Fitting a minibinder to a halobacterial protein

How do you cover a greasy surface that has charges all around it? Nonpolar side chains gain from being hidden from water, while charged ones give up water reluctantly unless they find a partner. The target, a putative metal-binding protein from Halobacteria, poses this problem with helices that mix leucine and valine with glutamate and arginine.

The target sequence: MKKNELLHVHSLLLALARRFTERGVVPDEALDSYRETGVTPMSLRAPRDDHADAVLELARALGAHVESADPEELLGEELRPVAAESE

The starting binder, 94 residues long: DDDDDEDKIEFIIIIRKIIGKLRMLWKMLEDRKDRVDEELRKEYREIMSDAYHILEEVGDEDGPELAKALKRFIIKFIKFIERIIKKFDDDDDD

The binder meets the target mainly through its first and third helices. Every structure and outcome here is a computed prediction, with no measured affinity behind it. Each new design is made from the best design so far and compared with it.

What does P64→A do in the binder's third helix? The predicted ranking hardly moves. Alanine generally suits a helix better than proline, but both merely graze target E72. The starting binder stays in place.

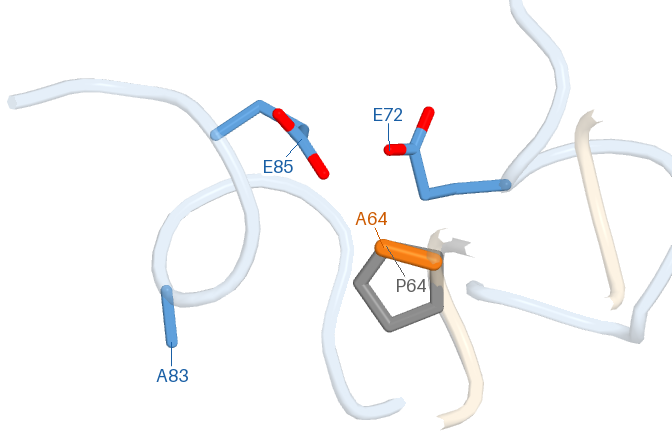
P64→A near target E72, with the old side chain in gray, the new one in orange and target residues in blue. In every panel, a dashed line is a polar contact in that particular model; the discussion ignores those that don't recur across predictions.

What about its neighbor, with G63→I? This is predicted to stabilize the complex. Glycine, having no side chain, scarcely reaches target L75, whereas isoleucine rests against it. Covering that leucine with a nonpolar group probably explains the gain, and this becomes the best design so far.

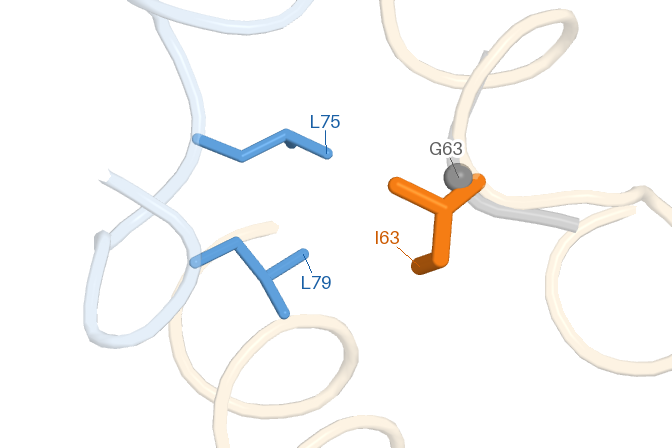
G63→I with target L75 and L79.

How does the binder fare with F77→I and E82→L together? It ranks about level in the prediction. The phenylalanine lies against target L12, L13 and L16, while the smaller isoleucine only brushes L12 and L16. Leucine at binder position 82 touches target A59, as glutamate does. A loss and a gain may cancel, or neither may matter much. The pair is not kept.

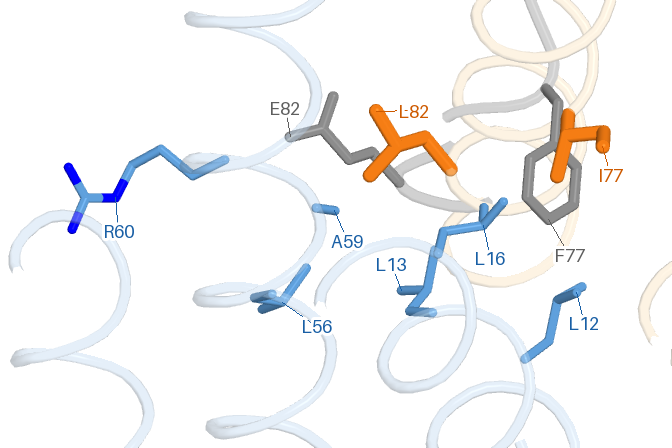
F77→I and E82→L with target L12, L13, L16 and A59.

Suppose the binder takes I18→Y and K71→S? Computed binding goes down sharply, and no reliable bound arrangement emerges. Before the change, binder I18 touches target L12 and L16, and binder K71 stretches along target V66, E67, P71 and L74, hydrogen bonding to the backbone of E67 and A69. Serine is probably too short for that job, and tyrosine brings bulk and a hydroxyl to a greasy spot. Either could be responsible, and both are dropped.

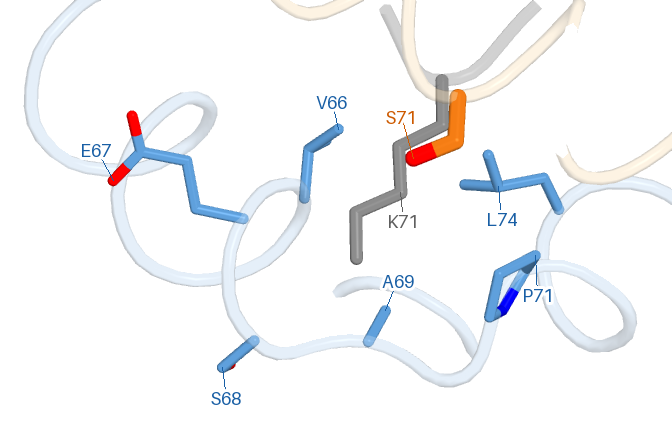
K71→S with target V66, E67, A69, P71 and L74.

What if binder position 82 loses its charge through E82→Q? The design comes out behind in the prediction and is set aside. Glutamine keeps the contact with target A59 and adds L56, while binder A67 loses touch with target E72. These small shifts do not clearly explain the decline.

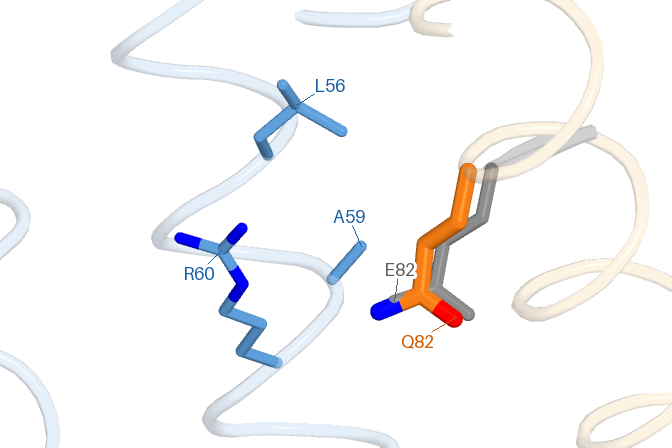
E82→Q with target L56, A59 and R60.

Where do I18→F and I75→R take the binder? They are predicted to destabilize the complex, so neither stays. Phenylalanine touches the same target leucines as isoleucine, L12 and L16. Arginine forms a salt bridge with target E67 but gives up the contact with V66, and binder A67 and K68 lose contacts with target E72 and P71, respectively. The larger side chains may disturb the fit, and a new salt bridge does not guarantee a better design.

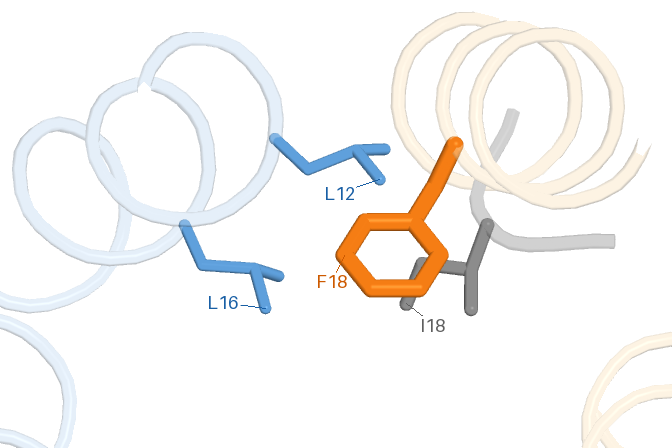
I18→F with target L12 and L16.

And a smaller side chain in the binder, I75→V? Computed binding is essentially unchanged. Valine still reaches target V66 and E67, so isoleucine's extra carbon seems dispensable. The best design so far remains the one with G63→I alone.

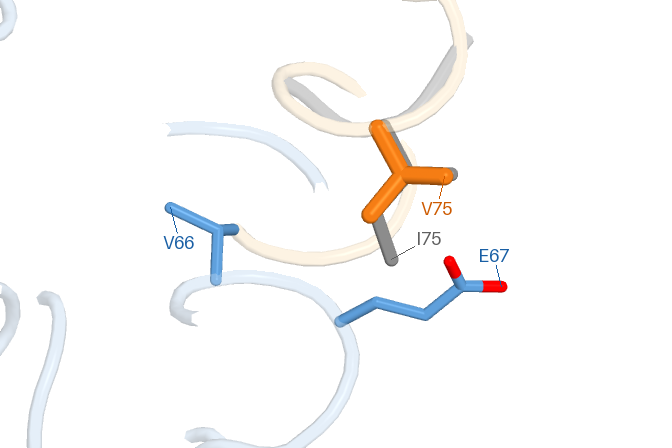
I75→V with target V66 and E67.

What follows from A67→E with I85→L? The design scores far below the best design so far, with no trustworthy pose predicted. Binder A67 sits against target P71, E72 and L75, where a glutamate could crowd the surface and repel E72. Binder I85 touches target M1, V55 and L56, and leucine's different branching might fit there poorly. The two effects cannot be separated, and both replacements are discarded.

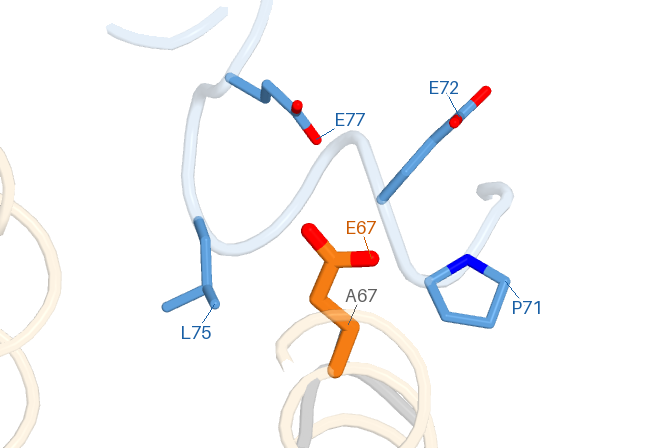
A67→E with target P71, E72, L75 and E77.

How about L25→M and I84→K, near the start of the target chain? The design ranks much worse, and the prediction cannot place it with confidence. Binder L25 had been touching target E5 and V9, and binder I84 target M1. Lysine puts a charge where a nonpolar group met a methionine, and the new methionine is more flexible than leucine. Either might unsettle this end of the interface, and neither is kept.

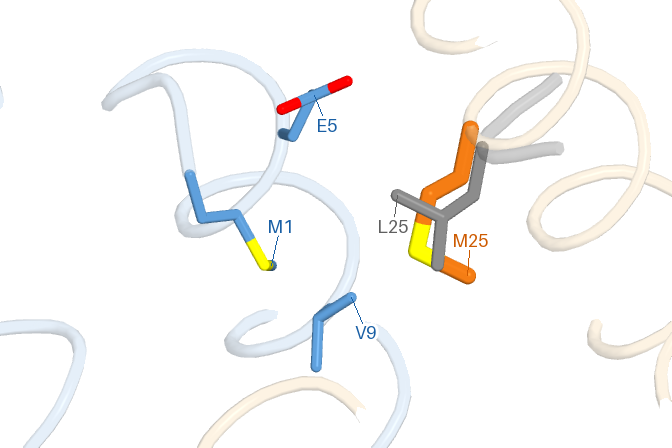
L25→M with target M1, E5 and V9.

What happens when K21→T accompanies I75→V? Computed binding goes up. Lysine at binder position 21 touches target L12, while threonine keeps that contact, leans on target H8 and hydrogen bonds to it. The binder's valine touches target E67. Since I75→V alone made little difference on the same background, threonine is the likely source of the gain, its hydroxyl suiting the histidine and its methyl the leucine. Both replacements carry forward.

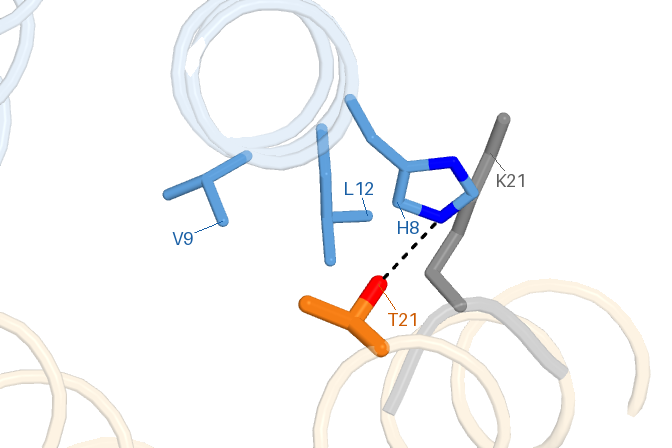
K21→T with target H8, V9 and L12.

What do two leucines in the binder, I78→L and K86→L, bring? The predicted standing is much the same. Position 78 keeps target A59 and L62 and trades G63 for L13, while position 86 touches target L56 either way. Binder E82 gains a salt bridge with target R60 but leaves A59. Contacts seem mostly to be exchanged, and the pair is not adopted.

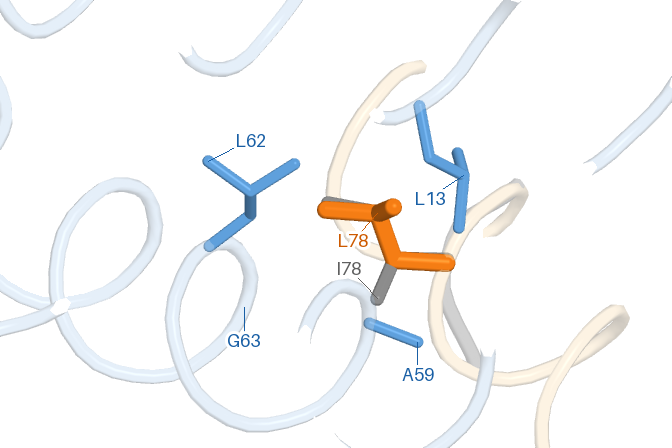
I78→L with target L13, A59, L62 and G63.

And if K86→L is paired with A67→S? The design holds even in the prediction and is not kept. Serine retains target P71 but lacks alanine's contact with L75, and the leucine again touches target L56. Binder F11 and I14 pick up nonpolar contacts that may compensate. A small polar side chain appears tolerable at binder position 67.

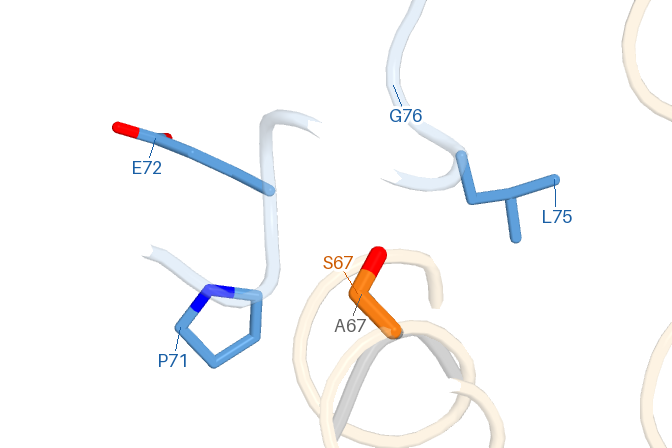
A67→S with target P71, E72 and L75.

What comes of lengthening two charged side chains in the binder, D7→E and K68→R? Computed binding stays about where it was. Glutamate forms salt bridges with target R19 and R23 but, like aspartate, lies near the negative target E78. Arginine touches target P71, as lysine does. Salt bridges exposed to water often yield little, which may be the case here. Neither replacement is retained.

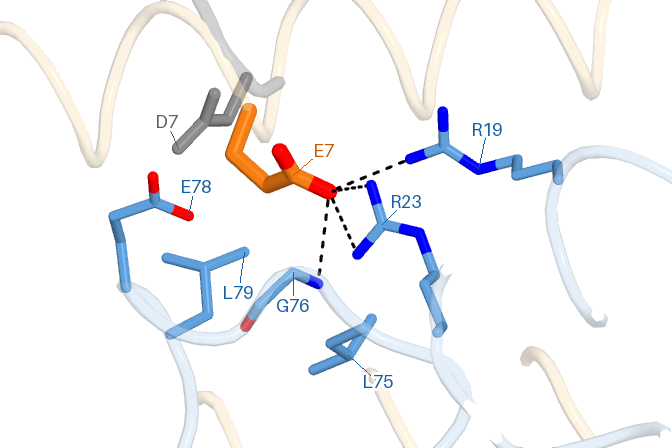
D7→E with target R19, R23 and E78.

What is the effect of P64→L with I85→V? The design comes out ahead in the prediction and becomes the best design so far. Leucine settles against target E72, which proline, like the earlier alanine, only skims. Valine keeps target L6 and L56, loses V55 and adds M1 and A52. Binder D7 also leaves target E78 and hydrogen bonds to the backbone of G76. A closer fit at either end of the helix could account for the gain, so neither replacement gets sole credit.

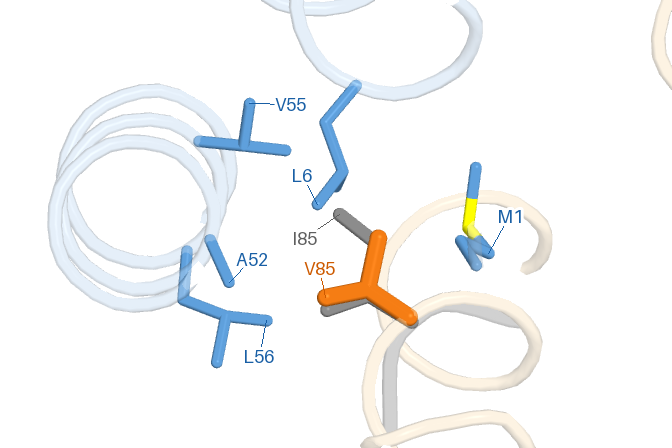
I85→V with target M1, L6, A52, V55 and L56.

How do K71→R and V75→M compare? They are predicted to destabilize the complex and are dropped. Arginine keeps the hydrogen bond to the backbone of target A69 but loses the one to E67, despite reaching P71 and L74. Methionine adds target G63 to V66 and E67. Meanwhile, the binder's first helix loses contacts with target L16, L74 and L75. The lost hydrogen bond or the added bulk could be the cause.

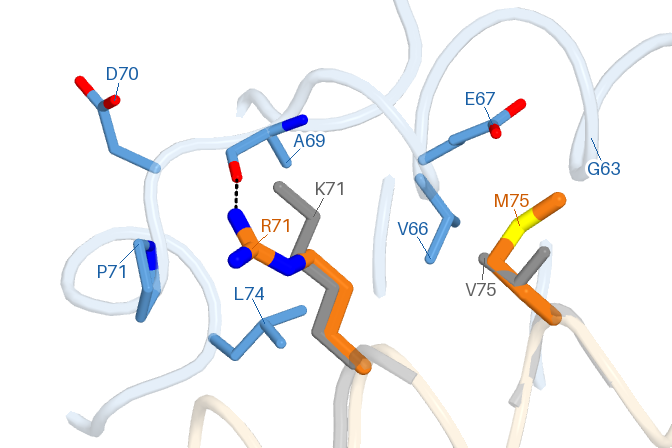
K71→R and V75→M with target G63, V66, E67 and A69.

What does E82→Q do on the present background? This time the predicted ranking is about unchanged, and the binder keeps its glutamate. Both side chains touch target L56 and A59. The contacts leave the difference from the earlier result unexplained, but that charge is evidently not always needed.

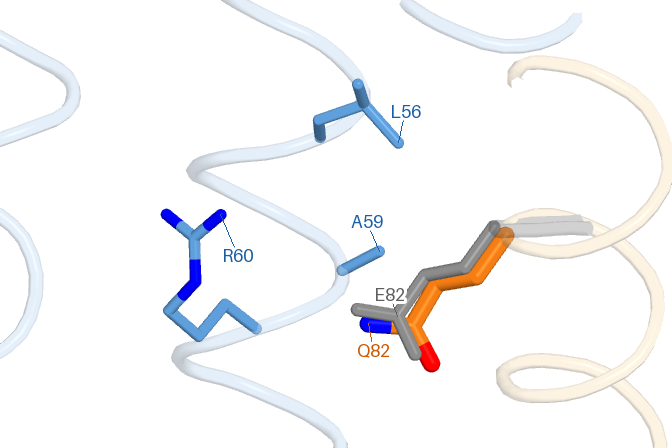
E82→Q with target L56, A59 and R60.

What of K86→R in the binder? Computed binding barely shifts, so lysine stays. Arginine preserves the contact with target L56 while bringing its positive charge near target R60. With leucine also tolerated in the earlier pairs, this position looks undemanding.

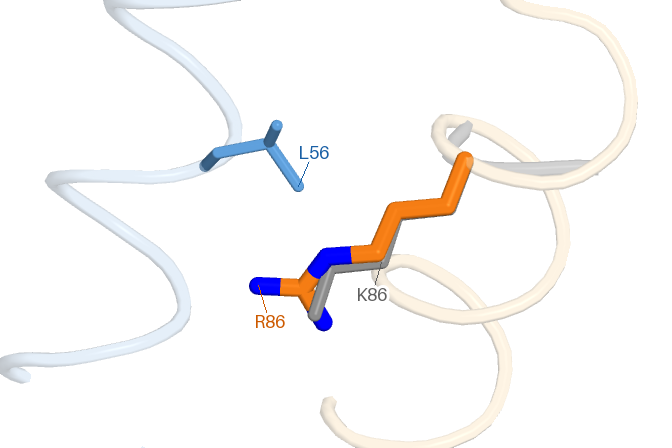
K86→R with target L56.

Where do I78→K and F88→V leave the binder? It scores below the best design so far in the prediction, and both are rejected. Lysine still touches target A59 and G63 but loses L62, placing a charge on a nonpolar patch. Valine keeps the backbone hydrogen bond with target M1 and packs against it, but the bond to target R48 disappears. So does binder K79's salt bridge with target E67. The lysine is a plausible cause, though it is never tried alone.

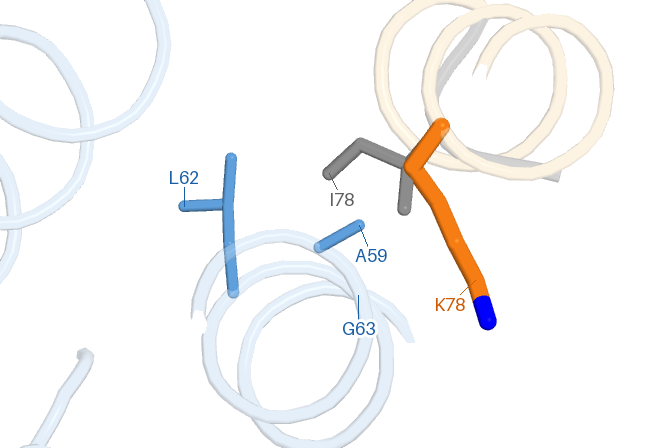
I78→K with target A59, L62 and G63.

The best design overall carries K21→T, G63→I, P64→L, I75→V and I85→V. It ranks far better than the start in the prediction, and its modelled interface is a confident one.

Its sequence: DDDDDEDKIEFIIIIRKIIGTLRMLWKMLEDRKDRVDEELRKEYREIMSDAYHILEEVGDEDILELAKALKRFIVKFIKFIERIVKKFDDDDDD

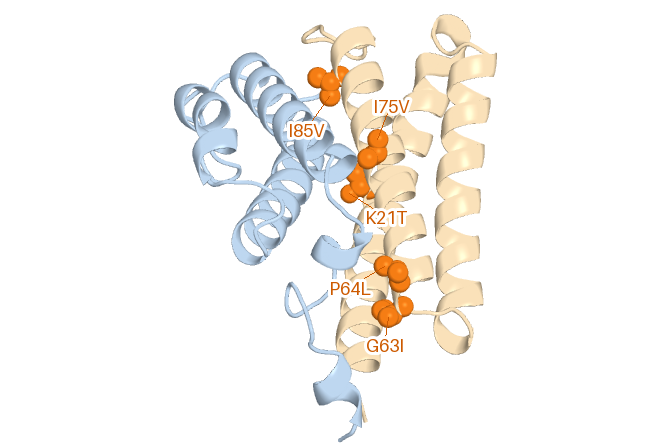
The whole final complex, with the target in pale blue, the binder in pale orange and side chains that differ from the start as orange spheres.

So what does this target want? The predictions favor a nonpolar stripe along the binder's third helix: I63 on target L75, L70 on L74, I74 on F20 and V66, I78 on A59 and L62, I81 on V9, and I84 on M1. Binder F11 and I14 extend that cover from the first helix. Of these positions, only 63 shows a gain from an isolated replacement, and several are never varied. Binder L64 against target E72 and V85 against target L6, A52 and L56 are favored as a pair.

Among polar groups, the predictions favor threonine at binder position 21 beside target H8, and keeping lysine at 71 to reach the target backbone at E67 and A69. Binder position 67 seems to suit a small side chain, and 75 a compact branched one, while 86 is permissive.

The predictions argue against new charges at binder positions 67, 78 and 84, aromatic rings at 18, and long side chains at 75, though each warning comes from paired replacements. Extra salt bridges bring no clear predicted gain, so close nonpolar fit and well-placed hydrogen bonds look like the better things to pursue.